# Designing a nanobody against a bacterial cofactor biosynthesis domain

The target is a bacterial dinitrogenase iron-molybdenum cofactor biosynthesis domain-containing protein.

Target sequence: MKIAIPIAGGTLCQHFGHCEQFALLDVDEAGGRVGAMSLHIPPPHEPGVLPKWLAELGVGLVIAGGMGQRAQAIFSEHGVKVVVGAQGGTPQEIAKAYLGGKLTTGPNACDH

Starting nanobody, numbered sequentially along the chain: EVQLVESGGGLVQAGGSLRLSCVASGITLGNNQNAWYRQPPGNERDWVATIVKSSTFYADSVKGRFTVSRDNAKNTLYLQMNSLEPEDTATYYCWDEKHRIWGQGTLVTVSS

Modelled complex:
């Protein structure tokens, strides 16, 4: 499975729609291991563009700080799970924490 | 040597059409992310269209008028531009995300 994490400056970008890149990580869910990572530059953020683009890249899960309800609905239409409220860290740290059941989340930054 | 070379730009009247080509050499475009951007005179480079695998994505300003396509046998990216407007005047660049390379650009001028 691939996990996508929006990043800026090598760490989590709090705003899903304003990131510089996405880190796509191959993960072994059963073994709890983080494998290869690739960096991808998204098309500019217009409604529906990012969810479809990430789904086309084979992403199964997005972990973000904030994500609007419309974007979450579009991800669900493409069969992509979403975790919101991630608070920081490198993509590898976030993915590892998620796989270990230790990822702490706060409020969705985009609920307001 | 690795390069992208755009062609097909020129002067066209409003309502007209142009087809831009971008020939890649030294790399294979394949199913990777490729895009067209444009830089209007005195402005920043704006996204126009993206193709990845068989999926296409468009900026709202060109949706329905422009079509991006790729011919892997010719290792060439295309942009079909219809119903051109003076606001479409710009230097058009092709881009390969995998290798992070840009073409040299081709100028499109749309007169009223």
């Amino acid at each position: 499975m691939k996990i996508a994490i929006p990043i800026a400056g090598g760490t989590l970008c709090q705003h899903f729609g304003h990131c510089e890149q996405f880190a796509l990580l191959d993960v072994d869910e059963a073994g709890g291991r983080v494998g290869a990572m690739s960096l991808h530059i998204p098309p500019p953020h217009e409604p529906g563009v990012l969810p479809k683009w990430l789904a086309e890249l084979g992403v199964g899960l997005v972990i973000a700080g904030g994500m609007g309800q419309r974007a979450q609905a579009i991800f669900s239409e493409h069969g992509v799970k979403v975790v919101v409220g991630a608070q920081g860290g490198t993509p590898q740290e976030i993915a590892k924490a998620y796989l270990g059941g230790k990822l702490t989340t706060g409020p969705n930054a985009c609920d307001h | 040597e690795v390069q992208l070379v755009e062609s097909g730009g020129g002067l066209v009247q409003a309502g007209g059409s142009l087809r831009l080509s971008c020939v890649a050499s030294g790399i294979t475009l394949g199913n990777n992310q490729n895009a067209w951007y444009r830089q209007p005179p005195g402005n920043e480079r704006d996204w126009v269209a993206t193709i990845v695998k068989s999926s296409t994505f468009y900026a709202d300003s060109v949706k329905g008028r422009f079509t991006v396509s790729r011919d892997n046998a010719k290792n060439t990216l295309y942009l079909q531009m219809n119903s051109l407007e003076p606001e479409d005047t710009a230097t058009y660049y092709c881009w390969d995300e995998k290798h992070r390379i840009w073409g040299q650009g081709t100028l499109v001028t749309v007169s009223s």

All structures and outcomes here are predictions from a model, and none has been checked by experiment.

## CDR2 and its neighbours

What happens when the starting nanobody takes T50L/F57Y/R100M? The mutant scores far below the start, and the model cannot place it reliably. In the original, Thr50 rests on the target's Pro43, Phe57 lies against target Val49, Lys52 and Trp53, and Arg100 hydrogen-bonds to the backbone of target Leu39. Extra bulk, an added hydroxyl or the lost hydrogen bond could each be responsible. The start remains the running best.

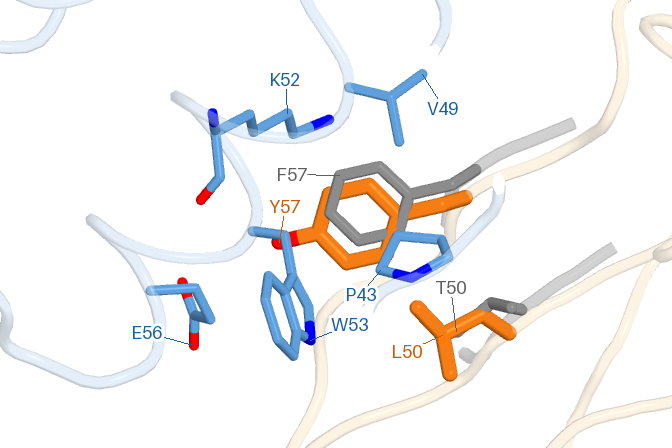
F57Y and T50L near target Pro43, Val49, Lys52 and Trp53, with old side chains gray, new ones orange and target residues blue. These views use one predicted model apiece and draw its polar contacts as dashes; the text counts only contacts that most of the models share.

How does V52L, in CDR2, compare? It scores above the start and becomes the running best. The binder's Val52 only grazed the target's helical residues Trp53, Glu56 and Leu57, whereas leucine packs against all three. The backbone of binder Thr56 also gains a hydrogen bond to target Lys52. Leucine's extra reach probably helps the loop settle onto the helix.

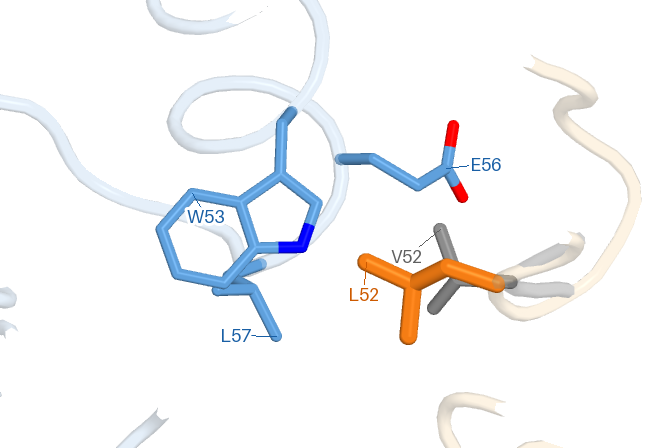
V52L beside target Trp53, Glu56 and Leu57.

What about phenylalanine at the same position, L52F? This scores far below the running best, with no dependable binding mode. The binder's Leu52 already reaches the target helix, and a broad, rigid ring may not fit the space that a branched aliphatic chain occupies.

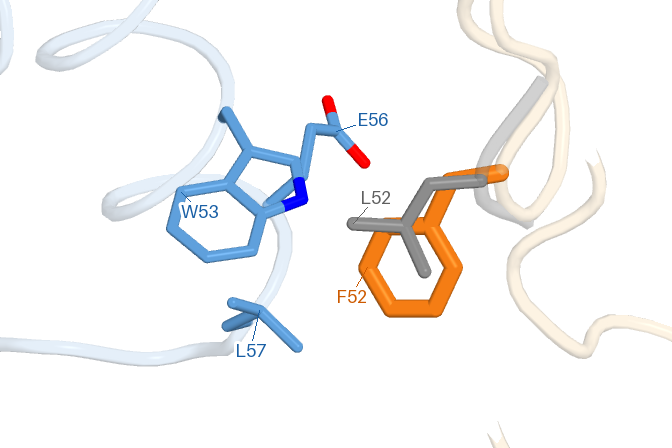
L52F beside target Trp53, Glu56 and Leu57.

How does S55R fare, further along CDR2? The mutant scores far below the running best, and its position on the target is uncertain. The binder's Ser55 sits against target Glu56 and hydrogen-bonds to it. Arginine could in principle pair with that acid, but it is probably too long to replace such a close contact.

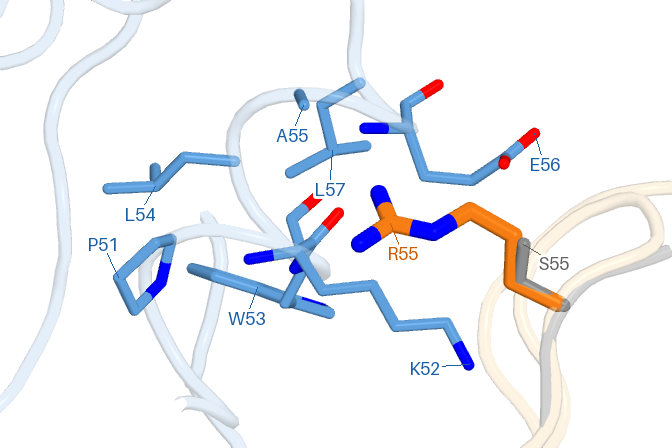
S55R laid onto the earlier pose, beside the target stretch from Pro51 to Leu57.

What comes of L29F/K53N/Y58P, spanning CDR1 and CDR2? It scores above the running best, and all three substitutions are carried forward. The binder's Lys53 packed against target Glu56 and hydrogen-bonded to its backbone. Asn53 keeps both contacts and adds a hydrogen bond to the acid's side chain. Binder position 29 has no consistent contact before or after, and position 58 still just brushes target Glu46. The new bond is a plausible explanation, but the other two substitutions could help by shaping the loops.

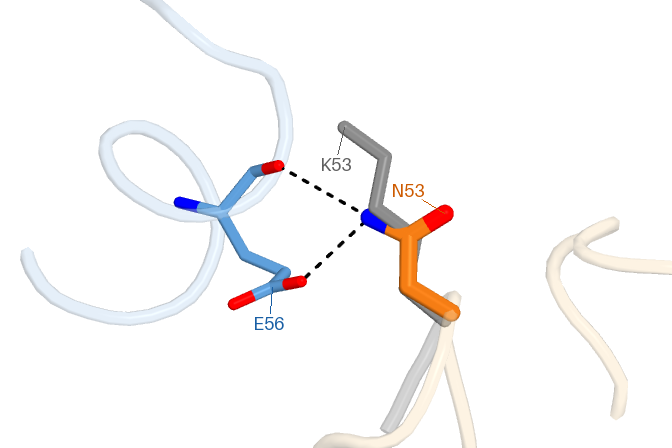
K53N beside target Glu56.

What if that asparagine becomes aspartate, N53D? The mutant scores far below the running best. The side chain is nearly the same size, but it has no amide to donate a hydrogen bond. Both bonds to target Glu56 disappear, and two negative charges now sit close together. Across the interface, binder Trp95 loses its packing on target Ile41 and binder Arg100 its bond to target Leu39, which suggests that the repulsion unsettles more than one loop.

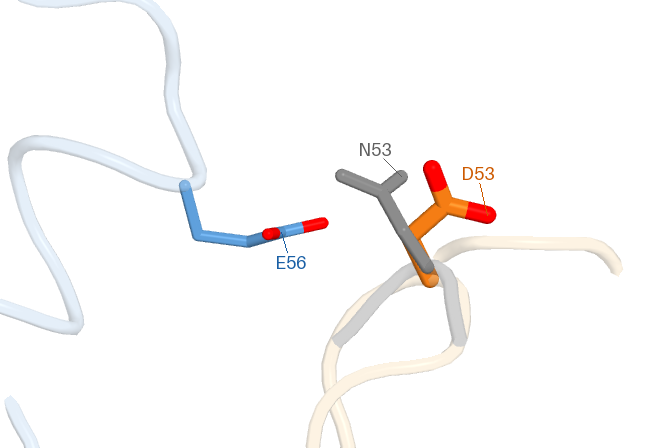
N53D beside target Glu56.

Where does L52M/N53D/R100K land? It scores far below the running best, and no trustworthy complex emerges. The binder's Leu52, now packed against target Glu56 and Leu57, becomes a more flexible methionine, while Lys100 keeps arginine's charge with fewer hydrogen-bond donors. N53D is costly by itself, so this mutant says little about the other two substitutions.

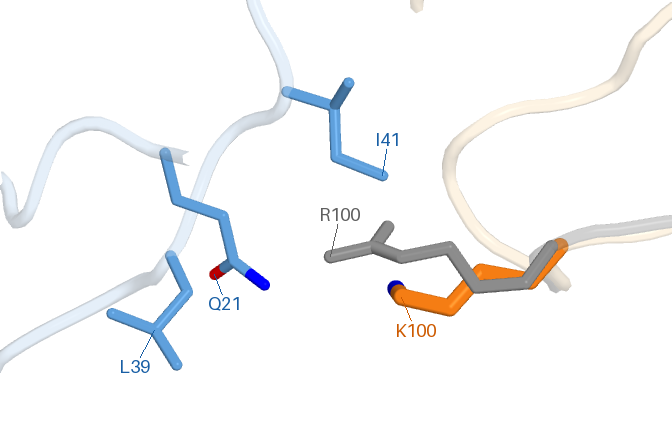
R100K laid onto the earlier pose, near target Gln21, Leu39 and Ile41.

And L52S/S54R/R100Y? This mutant, too, scores far below the running best and cannot be placed with confidence. Serine removes most of the hydrophobic side chain at binder position 52, and tyrosine replaces the arginine that bonds to target Leu39 and leans on target Ile41. The binder's Ser54 had no regular contact to lose. The two substitutions at contact positions are the likelier causes, though neither is isolated.

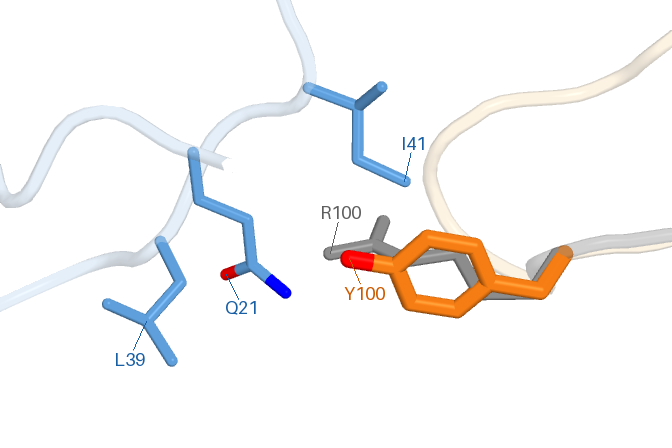
R100Y laid onto the earlier pose, near target Gln21, Leu39 and Ile41.

## CDR1 and CDR3 around the target's Ile41

What does Q33L/W95L/E97M do? It scores far below the running best, leaving the model unsure how the proteins meet. The binder's Gln33 and Glu97 both hydrogen-bond to the backbone of target Ile41, and Trp95 packs on that residue. Gln33 also bonds to and packs against target Trp53. Leucine and methionine are poor stand-ins for such polar groups, and covering a backbone without satisfying its hydrogen bonds is generally unfavorable.

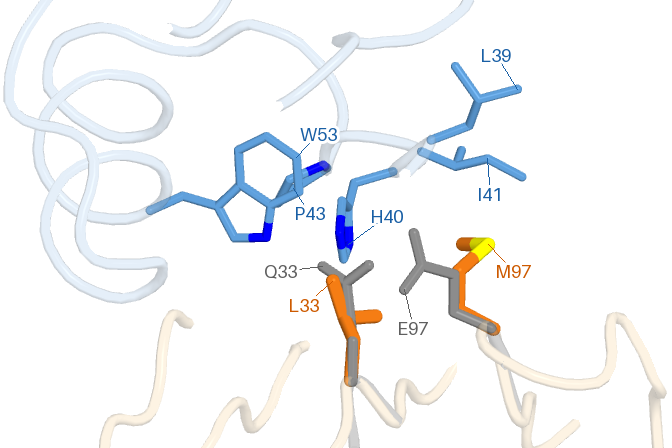
Q33L and E97M laid onto the earlier pose, near target His40, Ile41, Pro43 and Trp53.

How much does one methylene group matter in E97D? The mutant scores far below the running best. The binder's Asp97 still hydrogen-bonds to the backbone of target Ile41, but it loses glutamate's packing against target His40. Binder Arg100 even gains a bond to target Gln21. The shorter side chain may make its bond with poorer geometry, although the contacts alone hardly explain so large a drop.

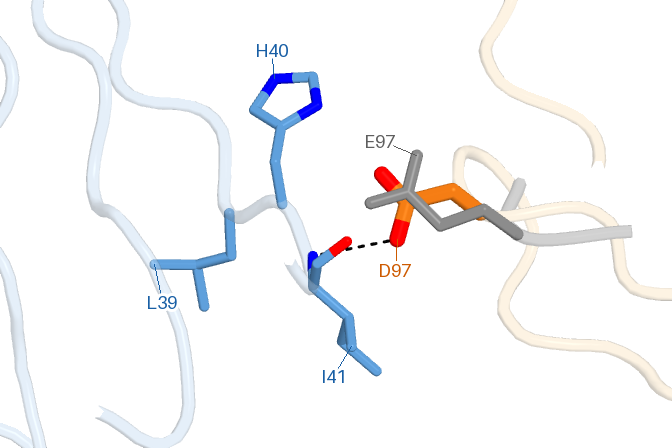
E97D beside target Leu39, His40 and Ile41.

What happens with an aromatic ring in CDR1, Q33F? The result scores far below the running best, without a reliable placement. Phenylalanine might seem a natural neighbour for the target's Trp53, but it can make neither of glutamine's hydrogen bonds, to that tryptophan or to the backbone of target Ile41. The position seems to need polar chemistry as well as packing.

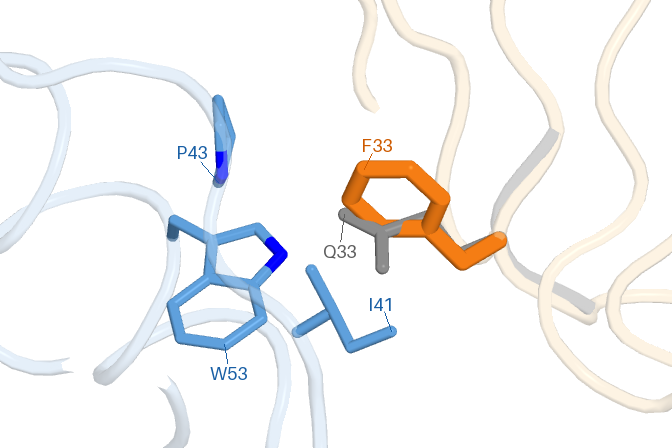
Q33F laid onto the earlier pose, near target Ile41, Pro43 and Trp53.

## The CDR2 face and the target's helix

How does CDR2 respond to L52I/S55T/T56R? The mutant scores far below the running best. The binder's Ile52 packs against target Trp53, Glu56 and Leu57, and Thr55 keeps serine's contacts with Glu56. However, binder Arg56 only skims target Lys52, losing the backbone hydrogen bond, and binder Asn53 no longer packs on target Glu56. Two new β-branched residues may shift the loop, or the arginine may be unwelcome near a lysine.

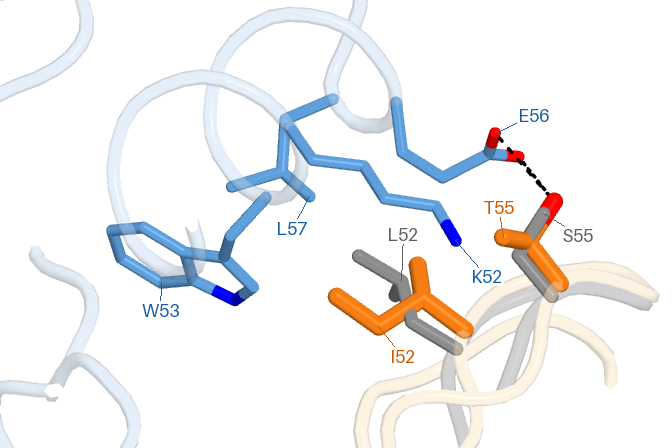
L52I and S55T beside target Lys52, Trp53, Glu56 and Leu57.

What should we expect from Q33S/L52V/N53R? It scores far below the running best. The binder's Arg53 forms a salt bridge with target Glu56 in place of asparagine's contacts, Val52 packs on the helix, and Glu97 gains packing on target Ile41. Against that, binder Ser33 keeps its contacts with target Trp53 but loses the bond to the Ile41 backbone, and binder Thr56 loses its bond to target Lys52. The salt bridge apparently does not make up for what is lost.

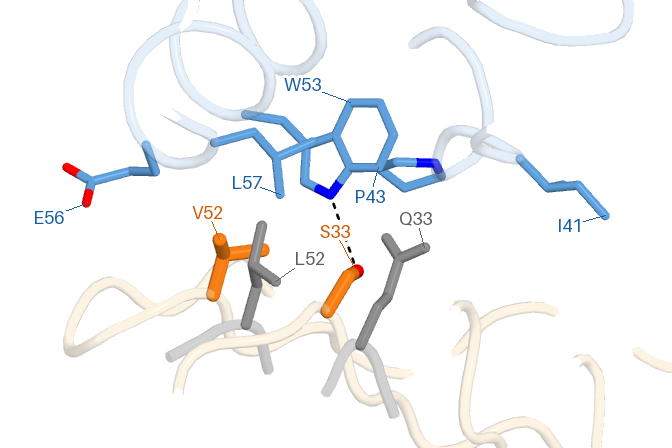
L52V and Q33S near target Ile41, Trp53, Glu56 and Leu57.

How does T50P/S55A/F57I turn out? This one scores far below the running best, and the model settles on no convincing arrangement. The binder's Thr50 now only grazes target Pro43, but proline could distort its strand. Alanine lacks the hydroxyl with which Ser55 bonds to target Glu56, and isoleucine lacks the flat face that Phe57 lays against target Lys52 and Trp53. Any of these could contribute.

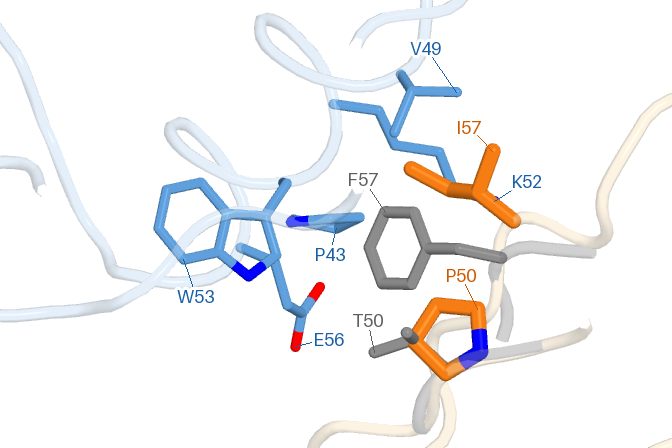
F57I and T50P laid onto the earlier pose, near target Pro43, Val49, Lys52 and Trp53.

What follows from three aromatic substitutions, T56W/F57W/R100Y? The mutant scores far below the running best and is modelled in a different pose. The binder's Trp57 now packs against target Thr11, Gly88, Gly89 and Thr90 and hydrogen-bonds to target Glu93. Binder Trp56 has no lasting contact, and Tyr100 just brushes target His18. The new contacts replace the old ones, perhaps because the rings do not fit the original site.

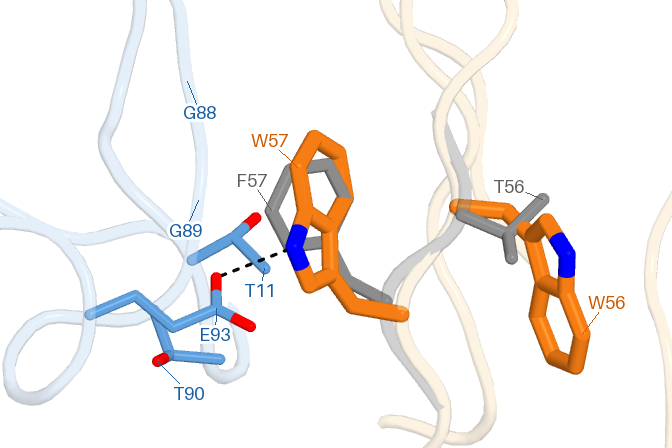
F57W and T56W, with the old binder laid onto the new pose, near target Thr11, Gly88, Gly89, Thr90 and Glu93.

## Across the three loops

What is the effect of Q33P/S55R/W95F? It scores far below the running best, with no clear docking position. Proline removes the hydrogen bonds of the binder's Gln33, and Phe95 offers target Ile41 a smaller ring than tryptophan did. Since S55R caused a large drop on its own, the other substitutions cannot be judged separately.

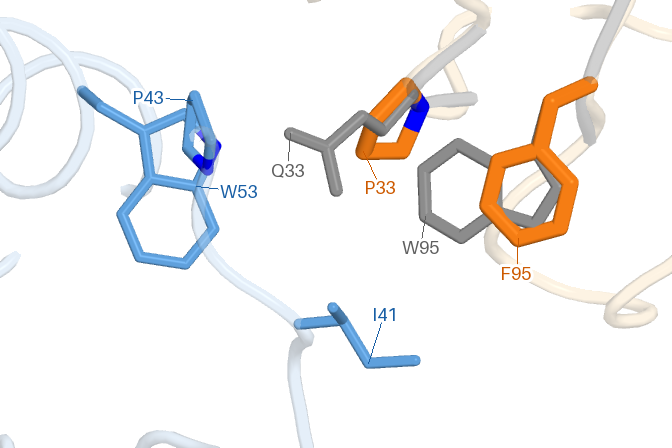
Q33P and W95F laid onto the earlier pose, near target Ile41, Pro43 and Trp53.

How does S54E/T56Y/R100G compare? The mutant scores far below the running best. The binder's Gly100 gives up both the hydrogen bond to target Leu39 and the packing on target Ile41. Binder Tyr56 loses the backbone bond to target Lys52 and scarcely meets that residue, while Glu54, like the serine before it, makes no consistent contact. Weakening both sides of the interface together probably accounts for the drop.

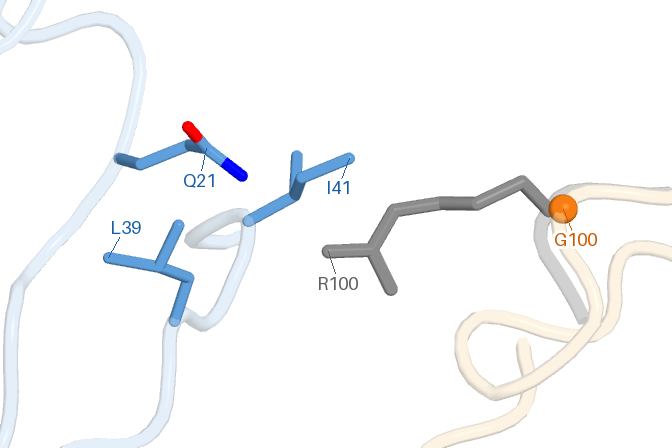
R100G near target Gln21, Leu39 and Ile41.

What about lysine in CDR1, Q33K? It scores far below the running best and yields no reliable complex. Glutamine's amide can both donate and accept hydrogen bonds, which suits its place between the target's Ile41 backbone and Trp53. Lysine can only donate, and it would bring a charge into rather hydrophobic surroundings.

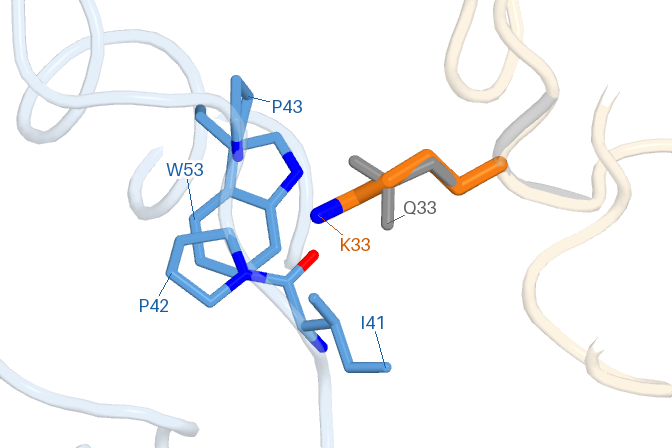
Q33K laid onto the earlier pose, near target Ile41, Pro42, Pro43 and Trp53.

## The whole interface

The best design overall carries L29F/V52L/K53N/Y58P. It scores far above the start, and its interface is predicted with confidence.

Final sequence: EVQLVESGGGLVQAGGSLRLSCVASGITFGNNQNAWYRQPPGNERDWVATILNSSTFPADSVKGRFTVSRDNAKNTLYLQMNSLEPEDTATYYCWDEKHRIWGQGTLVTVSS

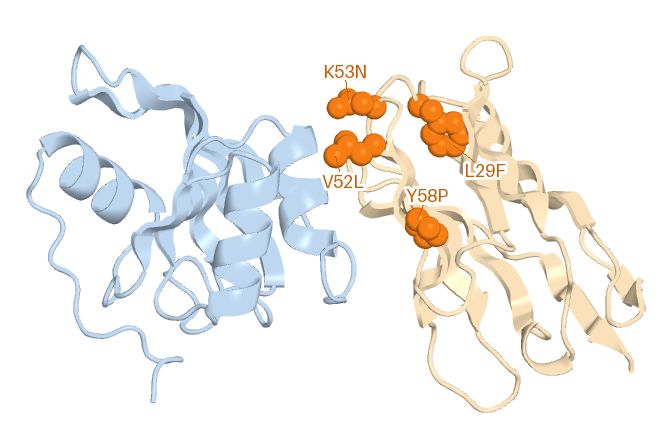
The final complex, with the target pale blue, the binder pale orange and the side chains that differ from the start as orange spheres.

Against the target's helix, the predictions favor a close-fitting CDR2. Binder position 52 does best with leucine, packed on target Glu56 and Leu57. Short, neutral hydrogen-bonding residues, binder Asn53 and Ser55, suit target Glu56. Binder Thr56 offers its backbone to target Lys52, and Phe57 covers target Lys52 and Trp53, though neither was varied alone.

Along the target's Leu39 to Ile41, the predictions favor polar side chains long enough to bond to the backbone: binder Gln33, which also reaches target Trp53, Glu97 and Arg100. Binder Trp95 adds packing on target Ile41, and the untested framework residue Trp47 covers target Pro43, Pro44, Glu46 and Val49. The evidence is clearest for Gln33 and Glu97, as Trp95 and Arg100 changed only alongside other residues.

On the binder, the predictions argue against aspartate at 53, phenylalanine at 52, arginine at 55, a shorter acid at 97, and an aromatic or positively charged side chain at 33. Side-chain length and hydrogen-bond geometry appear to count for more here than added bulk or opposite charge.